Side-chain requirements of a nanobody designed against a cro/C1-type helix-turn-helix protein

The target was an HTH cro/C1-type domain-containing protein from the Sinorhizobium/Ensifer group. Its site comprised several helical segments and two loops, presenting hydrophobic side chains, charged groups and exposed backbone to a 114-residue nanobody. Every structure and change in binding described here was predicted by computation, and none was measured.

Target sequence: MSRGSLKDNTAETDIRIGQRIRHFRQAQGLSQTDLASAVGVTFQQMQKYEKGTNRVSTSALILICKTLGITPNDVIGQFFEQEPASAASRLVEESAALKSTLAEIRRRIAA

Starting nanobody: QVQLQESGGGLVQAGGSLRLSCAASGSTSGIIRWGWYRQAPGKQREFVAISVDDFIQYAGSVKGRFTISRDNAKNTVYLQMNSLEPEDTAVYYCNVVQNRQGYWGQGTQVTVSA

Computed backbone of the complex, before any changes:
Amino acid sequence: MSRGSLKDNTAETDIRIGQRIRHFRQAQGLSQTDLASAVGVTFQQMQKYEKGTNRVSTSALILICKTLGITPNDVIGQFFEQEPASAASRLVEESAALKSTLAEIRRRIAA
Amino acid sequence: QVQLQESGGGLVQAGGSLRLSCAASGSTSGIIRWGWYRQAPGKQREFVAISVDDFIQYAGSVKGRFTISRDNAKNTVYLQMNSLEPEDTAVYYCNVVQNRQGYWGQGTQVTVSA
Repeated sequence: MSRGSLKDNTAETDIRIGQRIRHFRQAQGLSQTDLASAVGVTFQQMQKYEKGTNRVSTSALILICKTLGITPNDVIGQFFEQEPASAASRLVEESAALKSTLAEIRRRIAA
Repeated sequence: QVQLQESGGGLVQAGGSLRLSCAASGSTSGIIRWGWYRQAPGKQREFVAISVDDFIQYAGSVKGRFTISRDNAKNTVYLQMNSLEPEDTAVYYCNVVQNRQGYWGQGTQVTVSA
């Protein structure tokens, strides 16, 4: 039968999602019990989320993100990194940011 | 860094009310989540309430009795605690998230006598 099941194809993704959740929880000085209680799951379920052995549903991710005061992009944005062909776009964005910063500095000096 | 100061704790009889305050000072820009946790002697710290933008969440044990609110102009969050029970006795801690980092107050004691 199929070798490319959804579970097999997303296993590494679930691990990386769990690692990001743990990163932000730890940065906020919260235990797994603290986060679990705020979300309304058991300590064991939260531990499995962070290890990636239990899949985090979209609704659960939304609640976790709200509880941690972060956005979904903080957790899943890593999977939407720019392709190498987008390097020019990144340089344009960086140039625009530098130009904006310089313009702000010049306005402050002229005042 | 942000600095947090809780106040409003004390001794109250069962059925009574208290209002806790947590004032943020210092570098306060970028605070996006306000929360209350509590810890009774010999127990793990437990969630009480959070406020993030329009999102508010309460622990089941306090829902309907406690109300979190905030005054952004004063950089202060409140916890109105009504119908207090002896099981609400704990040190109550304020917690905020600023720039994805968490900060905790030193806590205020709430004691509910029978």

Residues were numbered sequentially along each chain, not by an antibody scheme. In the starting model, the binder's framework lay against target Gly29 to Ala38, its CDR1 and CDR2 loops met target Leu63 to Gly69, and CDR3 reached target Phe24, Ala27, Gln28 and Asp74. Each variant was built from and compared with the best design so far, called the baseline. Residues below belong to the binder unless marked as the target's.

1. Phe55 in CDR2, which rested against target Leu63 and Lys66, was changed to Trp. The prediction for this edit was essentially flat binding, and the baseline stood. Trp55 touched the same residues, suggesting that the larger ring added little here.

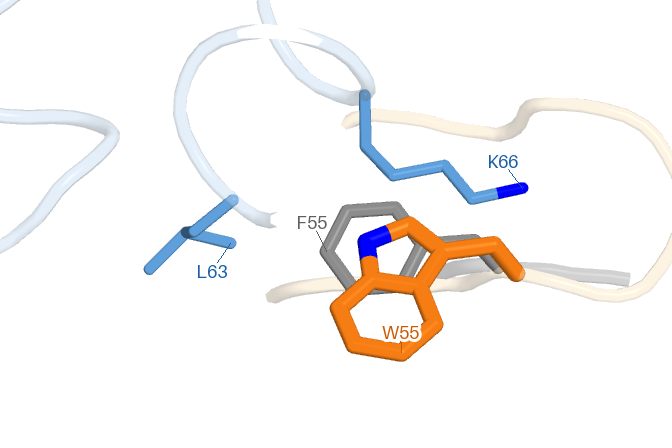
Phe55 to Trp beside target Leu63 and Lys66, with the old side chain gray, the new one orange and target residues blue. The close-ups each come from a single predicted structure, whose polar contacts are dashed; the text follows the consensus of the predictions, so the two can differ.

2. Val52 to Pro was paired with Gly102 to Phe. Val52 in CDR2 had grazed target Lys66, while Gly102 in CDR3 had shared a backbone hydrogen bond with target Ala27. The expected effect was much weaker binding, so neither edit was kept. No reliable complex emerged. Proline may have distorted its loop, or phenylalanine may have crowded a close backbone approach, but the two effects could not be separated.

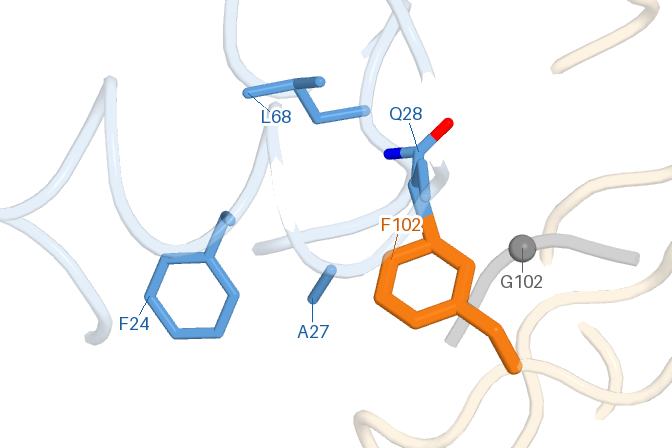
Gly102 to Phe, with target Phe24, Ala27, Gln28 and Leu68.

3. Phe55 to Leu put an aliphatic side chain in place of the ring lying on target Leu63 and Lys66. Judged against the baseline, the modelled hold was neither firmer nor looser, and the edit was dropped. Leu55 kept both partners, and Val52 settled against target Lys66. This patch apparently accepted hydrophobic groups of different shapes.

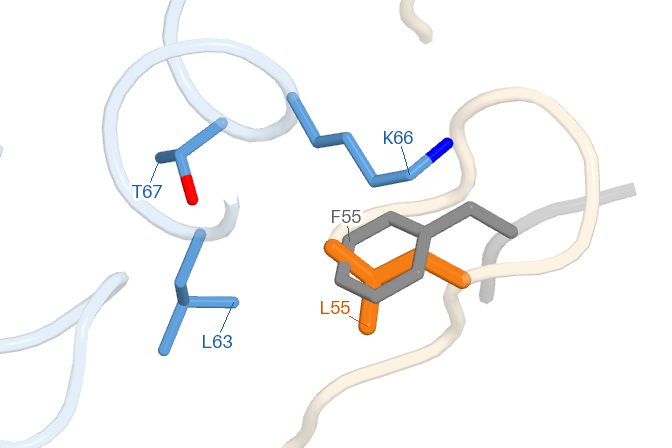
Phe55 to Leu, with target Leu63, Lys66 and Thr67.

4. Val52, in marginal contact with target Lys66, was changed to Leu. Incorporating this edit was predicted to leave affinity about the same, and it was not retained. Leu52 lay more fully against that lysine, and Val97 reached target Gly69, but the added contact brought no evident benefit.

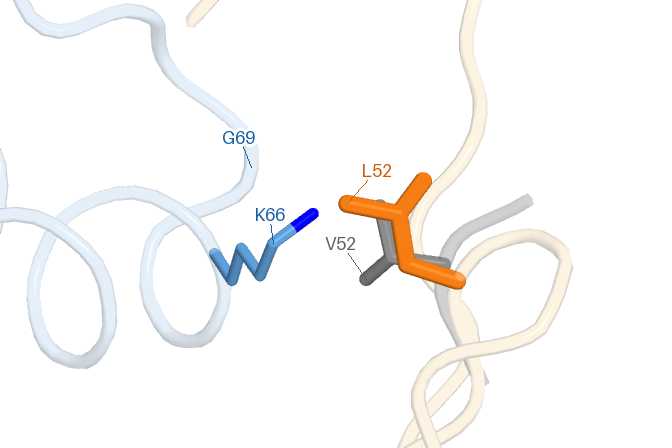
Val52 to Leu, with target Lys66 and Gly69.

5. Phe55 to Trp, over target Leu63 and Lys66, was combined with Gln57 to Ala, at a CDR2 position that had only brushed target Ala38. Predicted binding went up, and this variant became the baseline. Trp55 now also touched target Thr67, whereas Ala57 had no persistent partner. Since Trp55 alone had been neutral, the gain probably required the removal of glutamine, by itself or together with the larger ring.

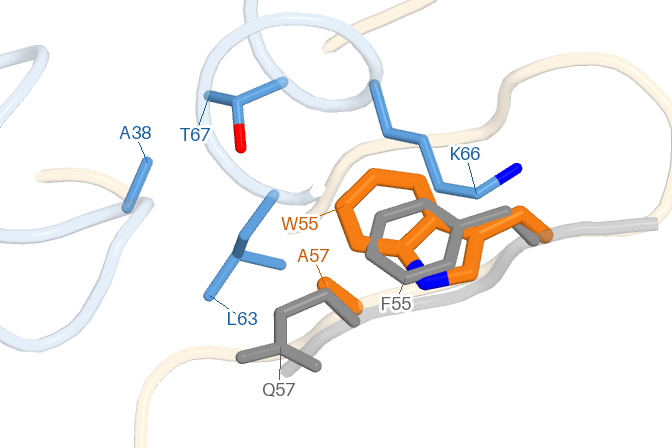
Phe55 to Trp and Gln57 to Ala, with target Ala38, Leu63, Lys66 and Thr67.

6. Arg33 to Tyr, Ile50 to Pro, Val52 to Tyr and Gln101 to Val were made together. Arg33 in CDR1 had hydrogen-bonded to the backbone of target Thr67 and lain against target Gly69. The others had only skimmed the target, Ile50 at its Ala38 and Thr67, Val52 at its Lys66, and Gln101 at its Ala27 and Gln28. The computed effect was stronger binding, and all four edits were carried forward. Tyr33 kept the arginine's contacts, leaned on target Thr67 and added a hydrogen bond to target Gln28, while Tyr52 covered target Lys66 and Gly69. Pro50 and Val101 made little or no contact. Val97 and Arg100 gained packing, and Ile32, Tyr37 and Trp55 lost some. Because glycine leaves the backbone open to a flat ring, the tyrosines plausibly suited this target loop, although no edit was isolated.

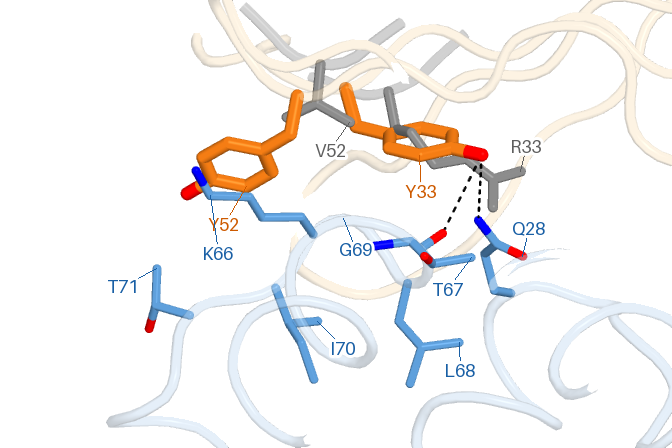
Arg33 to Tyr and Val52 to Tyr, with target Gln28 and Lys66 through Thr71.

7. Ala57, which had no stable contact with the target, was changed to Asn. Relative to the baseline, the predicted hold was firmer, and the edit was adopted. Asn57 formed a hydrogen bond to the backbone of target Ala38, although Tyr33 lost its bond to the backbone of target Thr67. Asparagine, one methylene shorter than the original glutamine, probably placed its amide at a more suitable distance.

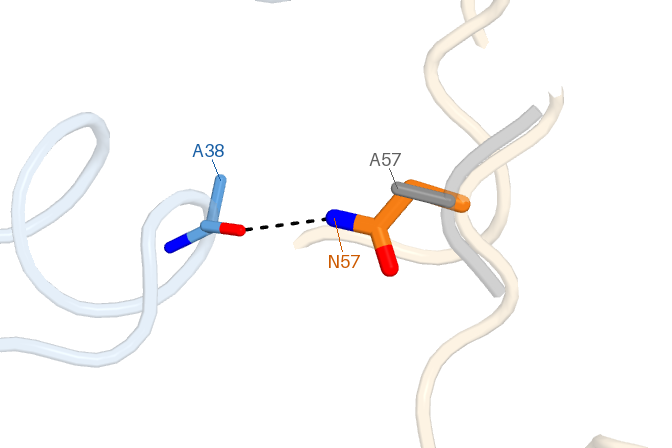
Ala57 to Asn, with target Ala38.

8. This variant combined Tyr33 to Phe, Asn57 to Gln, Val97 to His and Gly102 to Val. Tyr33, Asn57 and Gly102 had hydrogen-bonded to target Gln28, Ala38 and Ala27, respectively, and Val97 had rested on target Gln28 and Gly69. These edits were expected to reduce affinity sharply and were discarded. The binder could not be placed with confidence, so the lost hydroxyl and the added bulk in CDR3 remained only possible causes.

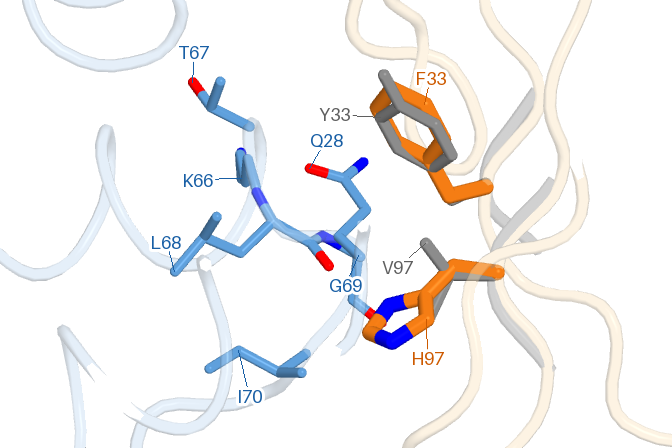
Tyr33 to Phe and Val97 to His, laid onto the earlier design's pose, with target Gln28 and Lys66 through Ile70.

9. Tyr33 to Arg and Tyr52 to Val restored two starting residues. Both rings had touched target Gly69, with Tyr33 also engaging target Gln28 and Thr67, and Tyr52 target Lys66. Predicted binding fell steeply, and the tyrosines stayed. Arg33 bonded to the backbone of target Thr67 and touched target Gly69 but missed target Gln28. Val52 made only glancing contact, and Val97 left target Gly69. This supported a major role for one or both tyrosines.

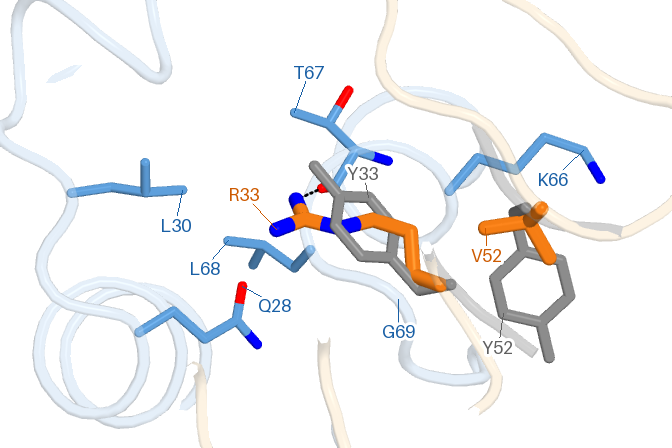
Tyr33 to Arg and Tyr52 to Val, with the old binder laid onto the new pose beside target Gln28, Leu30 and Lys66 through Gly69.

10. Tyr52 to Val and Trp55 to Phe shrank the side chains covering target Leu63, Lys66 and Gly69. The modelled effect was far weaker binding, and the baseline was unchanged. Phe55 preserved the tryptophan's contacts, but Val52 reached only target Lys66, and Tyr33 lost target Gln28 and Thr67. New backbone hydrogen bonds from CDR3 to target Gln28 did not compensate. Given the earlier tolerance at position 55, removing Tyr52 was the likelier cause, perhaps because it helped to position Tyr33.

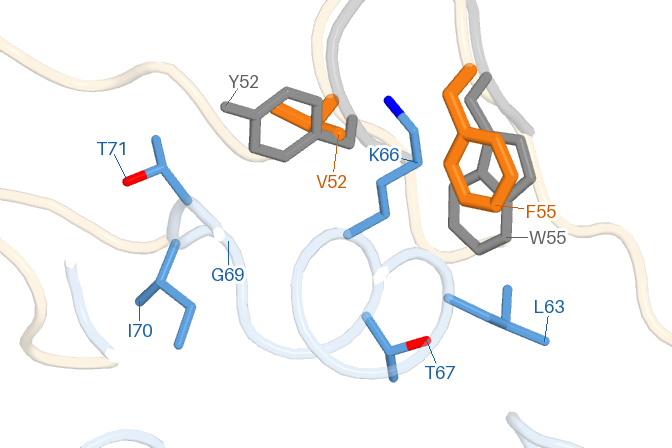
Trp55 to Phe and Tyr52 to Val, with target Leu63, Lys66, Thr67 and Gly69 through Thr71.

11. Tyr52 to Ala accompanied Asn95 to Tyr, Val97 to Ile and Gly102 to Leu. Tyr52 had covered target Lys66 and Gly69, Asn95 had grazed target Gln28, Val97 had met target Gln28 and Gly69, and Gly102 had bonded to target Ala27. Against the baseline, the computed hold was much looser, and the variant was set aside. The binder shifted, bringing Ile97 onto target Leu68 and Gly69 and Leu102 onto target Gln28 and Leu30. Ala52 and Tyr95 found no lasting partners. The new hydrophobic contacts apparently could not replace the lost ring and hydrogen bonding.

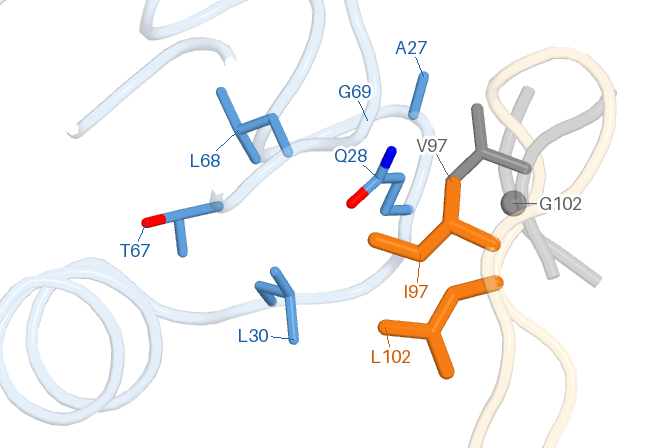
Val97 to Ile and Gly102 to Leu, with target Ala27, Gln28, Leu30 and Thr67 through Gly69.

12. Tyr52 to Phe, Asn57 to Val, Val97 to Ile and Arg100 to Ile made the binding face more hydrophobic. Between them, the first three positions had contacted target Gln28, Ala38, Lys66 and Gly69. Arg100 had lain along target Phe24 and Ile70 and formed a salt bridge with target Asp74. Incorporating the set was predicted to reduce affinity greatly, and none of it was kept. No dependable pose was obtained, leaving the loss of polar interactions as a tentative explanation.

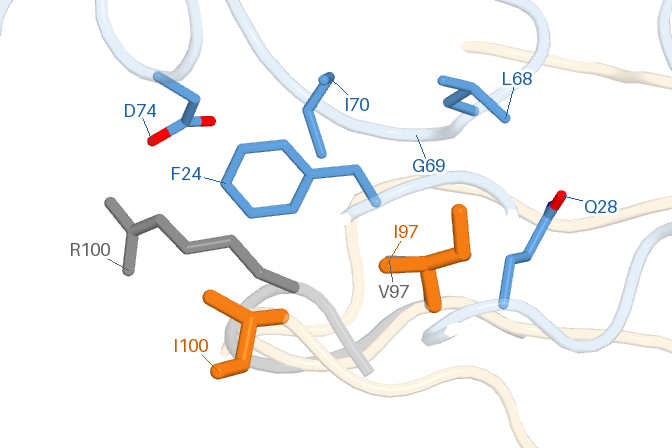
Arg100 to Ile and Val97 to Ile, laid onto the earlier design's pose, with target Phe24, Gln28, Leu68 through Ile70 and Asp74.

13. Tyr33 to Arg, Tyr52 to Val and Trp55 to Phe reverted the residues facing target Gln28 and Leu63 to Gly69, while Asn57 to Lys replaced the partner of target Ala38. Computed binding was far down, and the baseline held. Arg33 and Phe55 remained engaged, and Ile32, Tyr37 and Arg45 gained packing, but Val52 and Lys57 lacked steady contact. The missing tyrosine packing and hydrogen bonds to target Gln28 and Ala38 probably outweighed those gains.

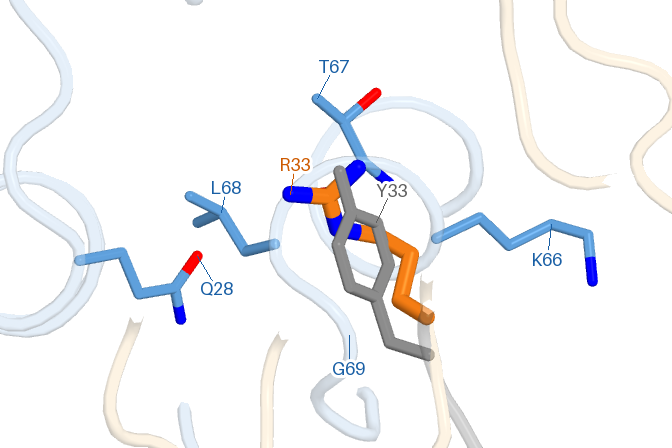
Tyr33 to Arg, with target Gln28 and Lys66 through Gly69.

14. Tyr52 to Asp and Val97 to Glu, both at residues touching target Gly69, were joined by Asn57 to Ser and Val101 to Phe. Asn57 had bonded to target Ala38, and Val101 had brushed target Ala27. The predicted effect was much weaker binding, and the edits were rejected. The binder adopted a different pose, with salt bridges from Asp52 to target Lys51 and from Glu97 to target Arg22 and Arg25. Ser57 grazed target Ile15, and Phe101 met target Gly29. The cost of burying carboxylates may have disfavored the original site.

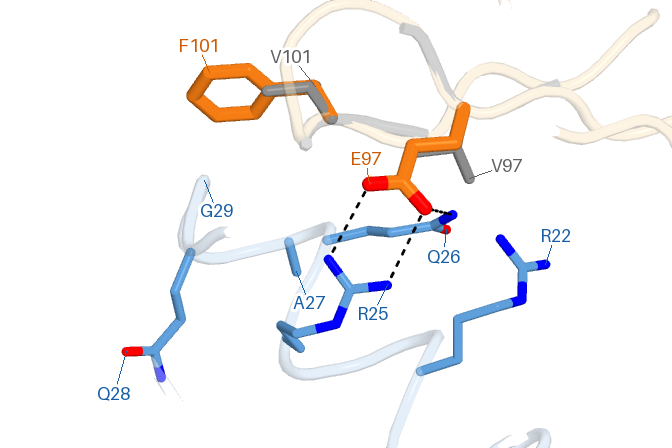
Val97 to Glu and Val101 to Phe, with the old binder laid onto the new pose beside target Arg22 and Arg25 through Gly29.

15. Tyr33 to Leu and Tyr52 to His replaced the side chains around target Gly69, while Asn57 to Gln and Gly102 to Leu altered the partners of target Ala38 and Ala27. Compared with the baseline, the expected hold was far looser, and nothing was carried forward. No trustworthy arrangement was found, so contacts could not explain the loss.

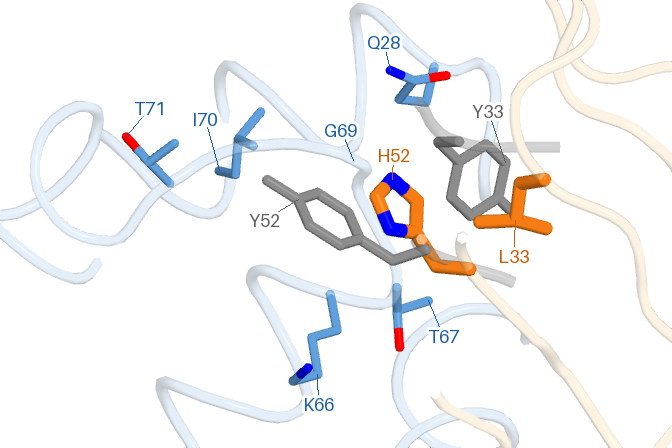
Tyr33 to Leu and Tyr52 to His, with target Gln28, Lys66, Thr67 and Gly69 through Thr71.

16. Arg100, which lay on target Phe24 and Ile70 and formed a salt bridge with target Asp74, was changed to His. This edit was not predicted to alter affinity appreciably, and arginine was retained. His100 still touched target Phe24 and hydrogen-bonded to target Asp74, although Tyr33 lost its bond to target Gln28. A polar contact thus seemed able to substitute for the salt bridge, and the Tyr33 bond did not appear essential.

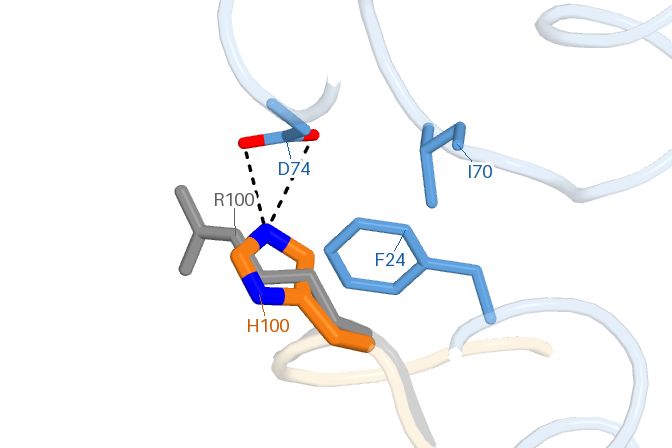
Arg100 to His, with target Phe24, Ile70 and Asp74.

17. Asn95 to Thr was paired with Arg100 to Ile. Asn95 had scarcely reached target Gln28, whereas Arg100 had engaged target Phe24, Ile70 and Asp74. Predicted binding dropped sharply, and both edits were discarded. Thr95 made no consistent contact. Ile100 touched target Phe24 and formed a backbone hydrogen bond with target Gln28, but lost target Ile70 and Asp74. Since histidine had been tolerated, the lack of a polar partner for the aspartate was a plausible cause, though Thr95 may have contributed.

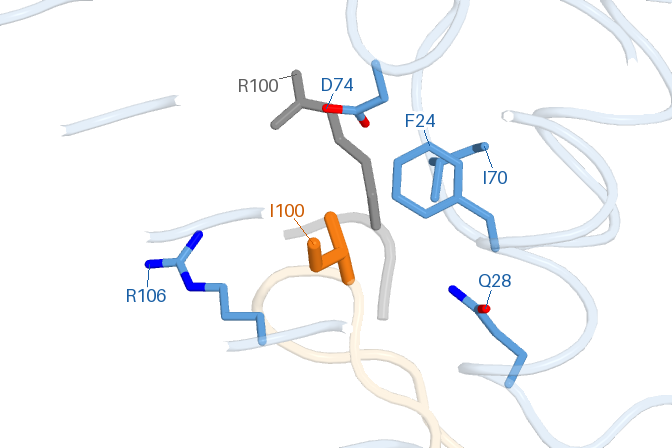
Arg100 to Ile, with target Phe24, Gln28, Ile70, Asp74 and Arg106.

The best design overall was variant 7, which differed from the start by Arg33 to Tyr, Ile50 to Pro, Val52 to Tyr, Phe55 to Trp, Gln57 to Asn and Gln101 to Val. It was predicted to bind far better than the starting nanobody, through a confidently modelled interface.

Final sequence: QVQLQESGGGLVQAGGSLRLSCAASGSTSGIIYWGWYRQAPGKQREFVAPSYDDWINYAGSVKGRFTISRDNAKNTVYLQMNSLEPEDTAVYYCNVVQNRVGYWGQGTQVTVSA

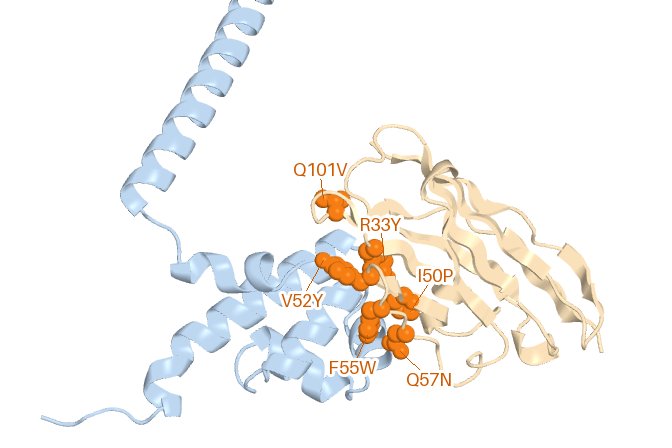
The whole final complex, with the target pale blue, the binder pale orange and side chains that differ from the start as orange spheres.

Against this target, the predictions favored tyrosines at binder positions 33 and 52, lying against target Lys66 to Gly69, and asparagine at 57, reaching the backbone of target Ala38. Only Asn57 improved predicted binding as a single edit. Position 55 accepted Phe, Leu or Trp in the starting background, and position 100 suited a side chain able both to touch target Phe24 and to bond with target Asp74. Val97 and Gly102 fitted beside target Gln28 and Ala27, while the unedited framework residues Tyr37, Arg45, Phe47 and Trp104 covered target Gln28 to Ala38.

The predictions disfavored replacing the tyrosines, adding bulk at 102, placing isoleucine at 100 and introducing acids at 52 and 97, although each warning came from combined edits. Extra contact alone was not enough: the preferred binder combined aromatic packing on the target's exposed loop with polar groups that could reach their partners.